# Redesigning a minibinder for a RimJ/RimL acetyltransferase

The target, a RimJ/RimL family protein N-acetyltransferase from Actinomycetes: MPDLTAFDQPVGDLVPGWGPRQPTDPPADVAAMEAMVEATLSAPGMETMVLRPLGGTAAGLASFMRIDPGFGQVEVAGVLYARSLQRTRAATEAIHLLARHVFETLGYRRFEWKCDSLNEASRRAARRLGFTYEGRFRQHMVIKGRNRDTDWFSITDGEWPAVRAAHEQWLDPANFDEDGRQRSSLSEAVGGL

The starting 63-residue binder: MRRIELEFVSPSDILKYLKEIAKPAAKSRSSDDSDGSPFFVVADGDDPGILAYLRFLLSLLSK

This is the structural model for those sequences.
């Protein structure tokens, strides 16, 4: 079993003597872990959603974090897909629906995506979904004794109509052949913006 | 055409949904050479600690 914290991702350099004081990790048993997760997700400014494919059971989670109605901005975080959802059209649609909620229901100005700068998969996903790279916070955190730089991405309300159209074009059933292969990629649709 | 629903959930119900998410991973566990974590993290945000806890808990529940 691979390291649960190093899922297909390089890790930063060791930075001895720095980092948050860690309590005993992980919690001693499953019940303690469950209580910690519930408490964390109950924090103010966090709203969690279950991702449920039609006709199926829950297959993922996502959270809105750093919800700021005064500035009209919010971050998506904790985006977690079960294997059955990974690399599926439904997985892309989930992020599309989150963005629609942000811009069309909440009327917000800015939707953020952040990740470890070494997480190539997350950076590719952000770009593919129409997020614009804004910058790298160098030496942003220390996680498990290792440096973390954080890459920042966003979609703004002025961009959303074009990004939405790219998502809808890609998700259209006509974009897929009888074997389920895409005819054109979402990166191409987004790149033409 | 909608393929997926998003449902806001109370934190007190989260364990129920974590158990649902873990079930298909147990059923779909593969013995192929690409056996990695059954759970893929896409956006980890400003607080990667919660994602580590979620992944660890899902791994335990999927066993």
């Amino acid at each position: 079993m691979p390291d649960l914290t190093a899922f297909d991702q390089p890790v930063g350099d060791l930075v001895p003597g720095w980092g948050p004081r860690q309590p005993t990790d992980p919690p001693a048993d499953v019940a303690a872990m469950e209580a910690m997760v519930e408490a964390t997700l109950s924090a103010p400014g966090m709203e969690t959603m279950v991702l449920r494919p039609l006709g199926g059971t829950a297959a993922g989670l996502a959270s809105f974090m750093r919800i700021d109605p005064g500035f009209g901005q919010v971050e998506v975080a904790g985006v977690l897909y079960a294997r059955s959802l990974q690399r599926t059209r439904a997985a892309t649609e989930a992020i599309h629906l989150l963005a629609r909620h942000v811009f069309e229901t909440l009327g917000y100005r800015r939707f953020e995506w952040k990740c470890d700068s070494l997480n190539e998969a997350s950076r590719r996903a952000a770009r593919r979904l129409g997020f614009t790279y804004e910058g790298r916070f160098r030496q942003h955190m220390v996680i498990k004794g290792r440096n973390r730089d954080t890459d920042w991405f966003s979609i703004t309300d002025g961009e959303w109509p074009a990004v939405r159209a790219a998502h809808e074009q890609w998700l259209d059933p006509a974009n897929f052949d009888e074997d389920g292969r895409q005819r054109s990629s979402l990166s191409e649709a987004v790149g033409g913006l | 055409m909608r393929r997926i629903e998003l449902e806001f959930v109370s934190p007190s119900d989260i364990l129920k949904y974590l158990k649902e998410i873990a079930k298909p991973a147990a059923k779909s566990r593969s013995s192929d050479d690409s056996d990695g974590s059954p759970f893929f993290v896409v956006a980890d945000g400003d607080d990667p600690g919660i994602l580590a806890y979620l992944r660890f808990l899902l791994s335990l529940l999927s066993k």

The site spans two exposed target strands and the helices around them. The binder's first strand pairs with target Thr48 to Leu54, and its second with target Val79 to Arg83. Its first helix lies across target Leu41, Val50 and Ala58 to Leu61, while its third meets the target helix bearing Met33 and Val37.

All structures and effects on binding here are computed predictions, not measurements. Each variant is compared with the current lead, initially the starting design.

## Leu60Val

Shortening this side chain in the binder's third helix leaves predicted binding about the same. Leucine has no consistent contact with the target, and valine only grazes target Val30, so little is gained or lost. The substitution is not kept.

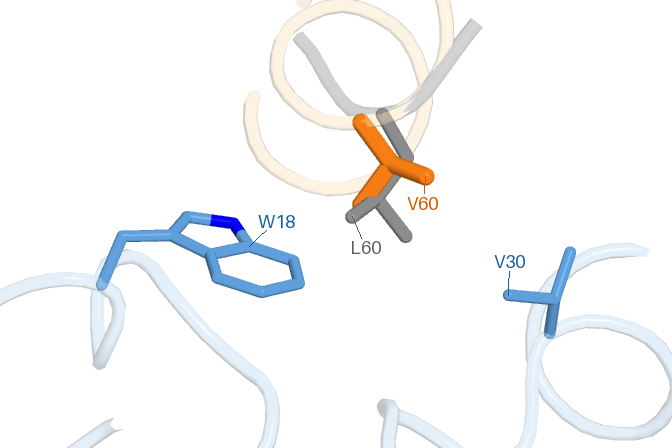
Leu60Val near target Trp18 and Val30, with the old side chain gray, the new one orange and target residues blue. These views use one predicted model apiece and draw its polar contacts as dashes; the text goes by what most predictions agree on, which may be fewer bonds.

## Ala43Asn

Predicted binding hardly moves with Ala43Asn, in the loop after the binder's second strand. Both residues form backbone hydrogen bonds with target Gly78 and Val79 and rest against Val79 and Trp113. Asparagine adds a hydrogen bond to the target's Val76 backbone, but burying a polar amide has a cost that may cancel the gain. Alanine stays.

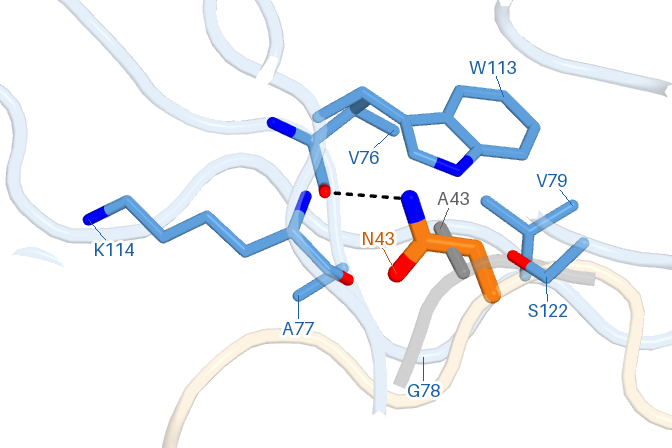
Ala43Asn with target Val76 to Val79, Trp113, Lys114 and Ser122.

## Tyr17Phe

Removing this hydroxyl from the binder's first helix is predicted to weaken binding. Tyrosine lies against target Val50 and Ala58. Phenylalanine leaves Val50 and reaches target Ala58 to Leu61, Leu80 and Ala82 as the binder repositions. Meanwhile, binder Phe8 loses target Phe64 and His101, and binder Pro11 loses target Leu41. The greasier ring may favor a placement that suits the rest of the interface less well, so tyrosine is retained.

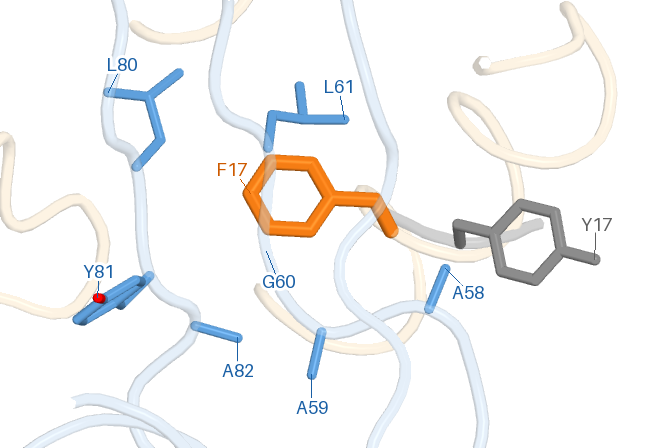
Tyr17Phe with target Ala58 to Leu61 and Leu80 to Ala82, the old binder overlaid on the new pose.

## Ile50Leu

This swap in the binder's third helix makes no real difference to predicted binding. Leucine preserves isoleucine's contacts with target Thr40 and Leu41 and adds Met46. The patch seems to accept either hydrophobic shape, and the lead is unchanged.

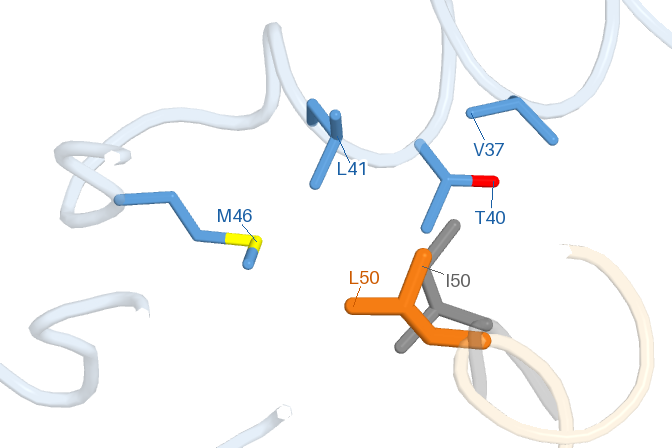
Ile50Leu with target Val37, Thr40, Leu41 and Met46.

## Ser59Leu

Ser59Leu, also in the third helix, is predicted to be neutral. Neither residue makes lasting contact with the target, so the added hydrophobic surface has no partner. Binder Ile14 loses target Leu61 without apparent consequence. Serine remains.

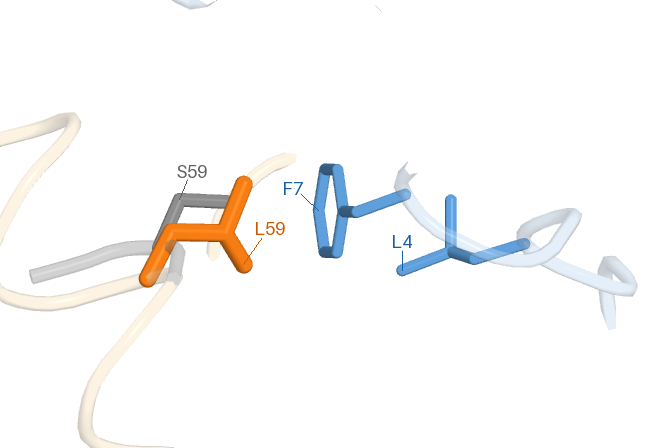
Ser59Leu with target Leu4 and Phe7.

## Leu61Phe

An aromatic ring near the binder's C-terminus leaves modelled binding essentially unchanged. Like leucine, phenylalanine only brushes target Glu34, a charged residue that offers a ring little. A backbone hydrogen bond appears between binder Asp44 and target Lys114, but the variant is not adopted.

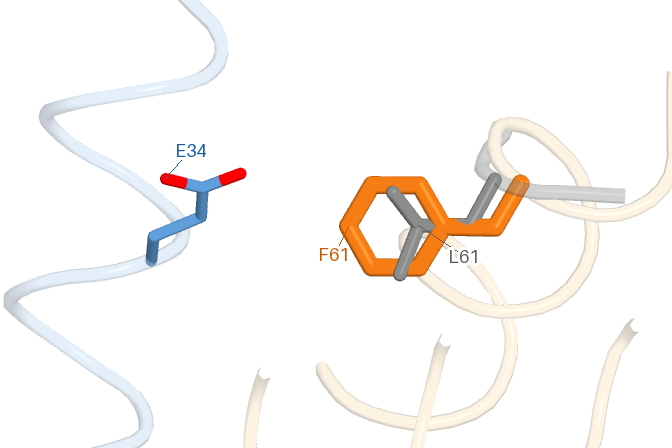
Leu61Phe beside target Glu34.

## Glu20Arg

Reversing this charge in the binder's first helix is predicted to weaken binding sharply. Glutamate forms a salt bridge with target Arg52, sits against Thr57 and Ala58, and hydrogen bonds to the Ala58 backbone. Arginine retains only a glancing contact with Ala58, and the binder settles differently. Losing these polar links while bringing a positive charge near Arg52 is the likely cause. The lead keeps glutamate.

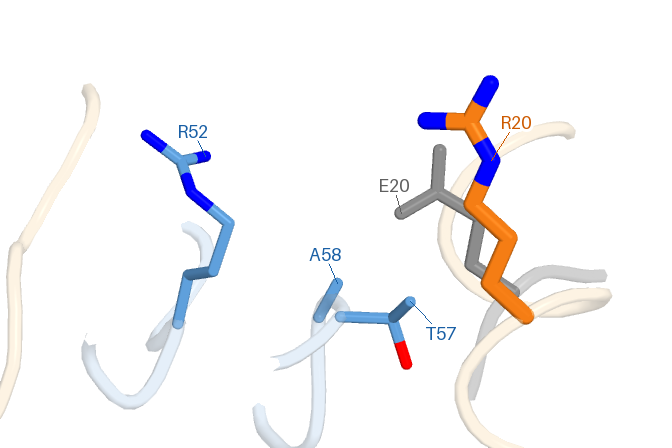
Glu20Arg with target Arg52, Thr57 and Ala58.

## Ser59Val

With valine at binder position 59, predicted binding stays level. Like serine, it finds no stable partner on the target. New contacts elsewhere, binder Asp46 with target Met141 and binder Leu60 with target Phe7, bring no clear benefit, and the variant is set aside.

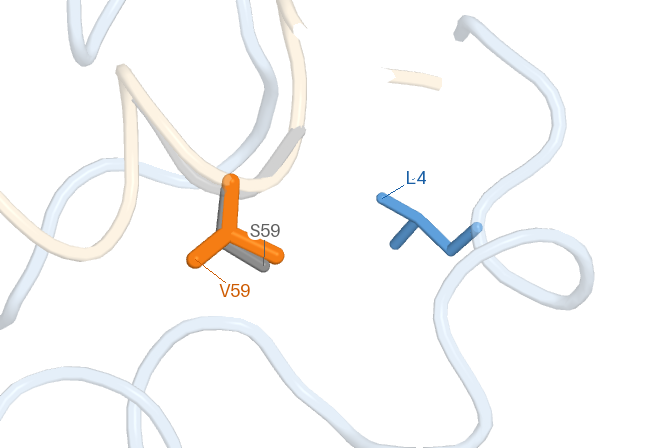
Ser59Val with target Leu4.

## Glu7Ile

Glu7Ile, in the binder's first strand, has little effect on predicted binding. Isoleucine keeps the backbone hydrogen bond to target Val50 and trades a salt bridge with target Arg52 for nonpolar contact with both residues. Binder Glu5 picks up a salt bridge to Arg52, which may compensate. Glu7 stays in the lead.

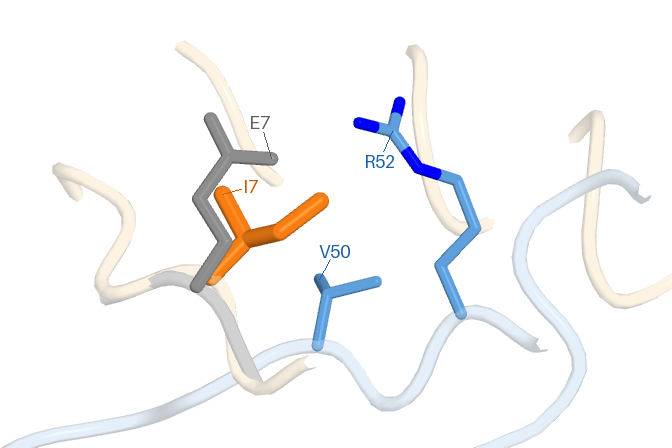
Glu7Ile with target Val50 and Arg52.

## Ser59Phe

Phenylalanine at position 59 neither strengthens nor weakens predicted binding appreciably. Even this large ring fails to engage the target consistently, and binder Ile14 again loses target Leu61. With leucine and valine equally neutral, the position appears to lie outside the working interface. Serine is kept.

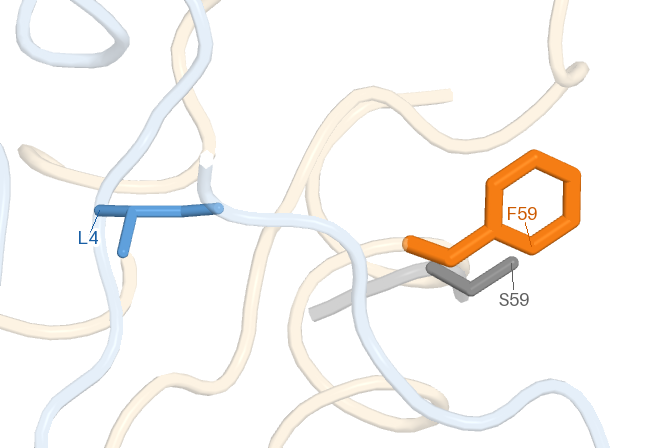
Ser59Phe with target Leu4.

## Pro24Thr

This substitution in the binder's first helix is predicted to strengthen binding. Proline has no sustained contact with the target, whereas threonine hydrogen bonds to target Thr57 and the Ala58 backbone and rests against Ala59. Its hydroxyl and backbone NH, both absent in proline, plausibly suit this exposed turn of the target.

The binder also moves: its Leu15 gains target Glu38 and its Leu18 gains target Leu61, while its Asp46 loses a salt bridge to target Lys114. The benefit may therefore not be purely local. Pro24Thr becomes the current lead.

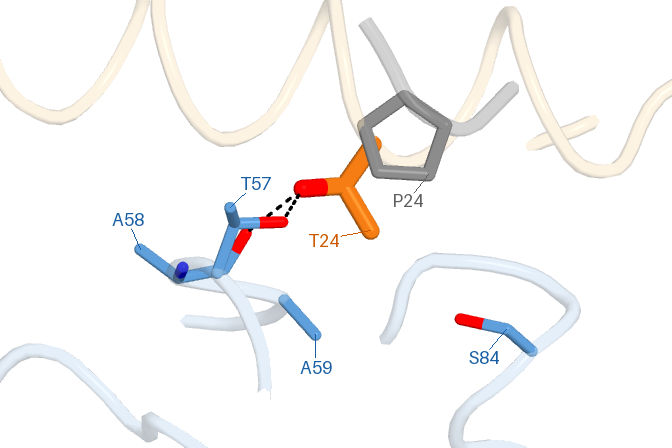
Pro24Thr with target Thr57, Ala58, Ala59 and Ser84.

## Phe56Lys

Predicted binding weakens when lysine replaces this ring in the binder's third helix. In the current lead, phenylalanine covers target Val30 and Met33. Lysine keeps Met33 but exchanges Val30 for Pro26, and binder Ile50 loses target Leu41. A flexible, charged side chain is probably a poorer cover for this hydrophobic patch, so Phe56 stays.

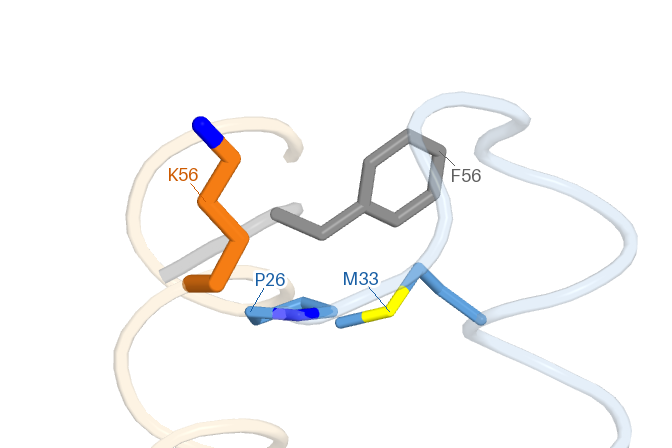
Phe56Lys with target Pro26 and Met33, the old binder overlaid on the new pose.

## Val42Ile

An extra carbon in the binder's second strand leaves predicted binding much as it was. Isoleucine reproduces valine's backbone hydrogen bonds to target Val79 and Ser122 and its contacts with Val79, Tyr81 and Trp113. There seems to be room for the larger side chain but no reward, and valine is retained.

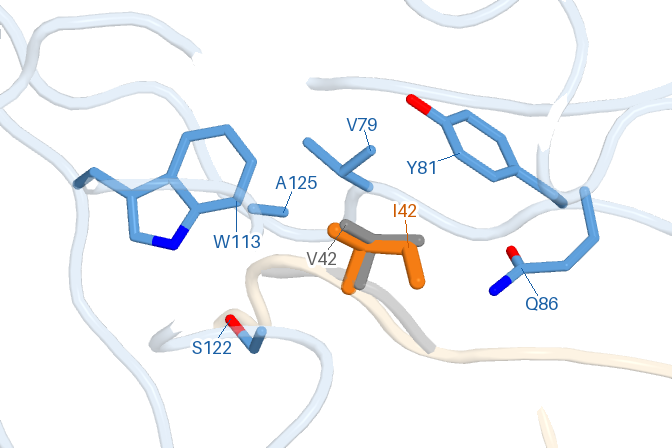
Val42Ile with target Val79, Tyr81, Gln86, Trp113, Ser122 and Ala125.

## Ile4Asp

Ile4Asp, in the binder's first strand, is predicted to weaken binding severely. Isoleucine fills a largely hydrophobic pocket lined by target Leu51, Arg52, Pro53, Leu85, Ala90, Glu93 and Ala94. Aspartate holds on to Leu51 and Pro53 and hydrogen bonds to the target's Leu54 backbone, but puts a negative charge beside Glu93. Binder Arg3 also loses its backbone pairing with Leu54. An underfilled pocket and charge repulsion likely combine, and the substitution is dropped.

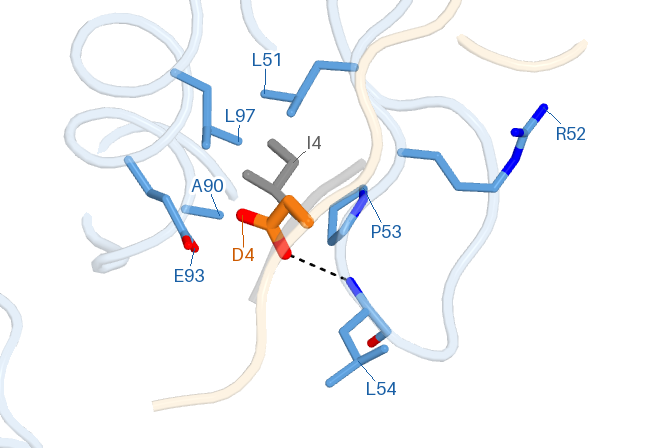
Ile4Asp with target Leu51 to Leu54, Ala90, Glu93 and Leu97.

## Phe40Leu

Leucine at this position in the binder's second strand is predicted to strengthen binding. It keeps the backbone hydrogen bond to target Tyr81 and the contact with Gln86, while giving up phenylalanine's contact with Arg83.

The local contacts alone do not explain the gain. Next door, binder Val41 now meets target Leu80 and hydrogen bonds through its backbone to target Asn119, although binder Val42 loses target Tyr81. The smaller side chain may let the strand seat better. Phe40Leu joins Pro24Thr in the current lead.

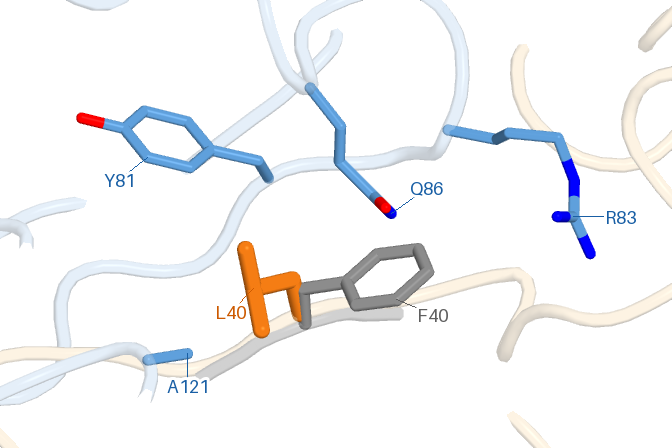
Phe40Leu with target Tyr81, Arg83, Gln86 and Ala121.

## Ile21Met

Methionine here in the binder's first helix is predicted to weaken binding. Isoleucine spans target Ala58 to Leu61, while methionine misses Leu61. The salt bridge between binder Glu20 and target Arg52 disappears too. The stiffer, branched isoleucine may hold the helix more snugly against this strand, and it remains in the lead.

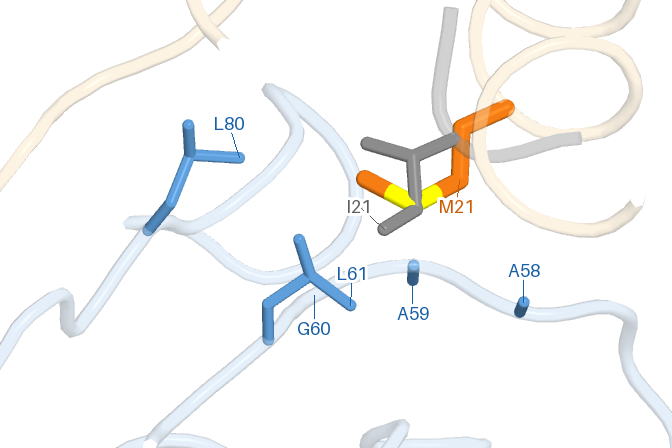
Ile21Met with target Ala58 to Leu61 and Leu80.

## The resulting design

The best design carries Pro24Thr and Phe40Leu. It has a confidently modelled interface and is predicted to bind far more strongly than the starting design.

Its sequence: MRRIELEFVSPSDILKYLKEIAKTAAKSRSSDDSDGSPFLVVADGDDPGILAYLRFLLSLLSK

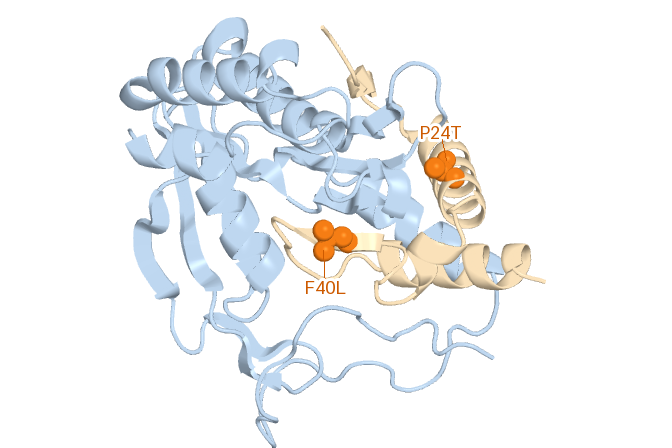
The final complex, with the target pale blue, the binder pale orange and the side chains that differ from the start as orange spheres.

## What this target wants from a binder

The predictions favor a binder that pairs with both exposed target strands. On the binder's first strand, position 4 wants a hydrophobic side chain such as isoleucine, to fill the pocket between target Leu51 and Ala94. On the second, leucine is preferred to phenylalanine at 40, while valine and isoleucine serve equally at 42.

Along the binder's first helix, the favored set is tyrosine at 17 against target Val50, glutamate at 20 facing Arg52, isoleucine at 21 reaching Leu61, and threonine at 24 bonding to Thr57 and Ala58. In the third helix, phenylalanine at 56 suits target Val30 and Met33. The substitutions tried at binder positions 7, 43, 50 and 59 to 61 make little difference.

The models argue most strongly against a negative charge at position 4, beside target Glu93, and a positive one at 20, near target Arg52. They also disfavor phenylalanine at 17, methionine at 21 and lysine at 56.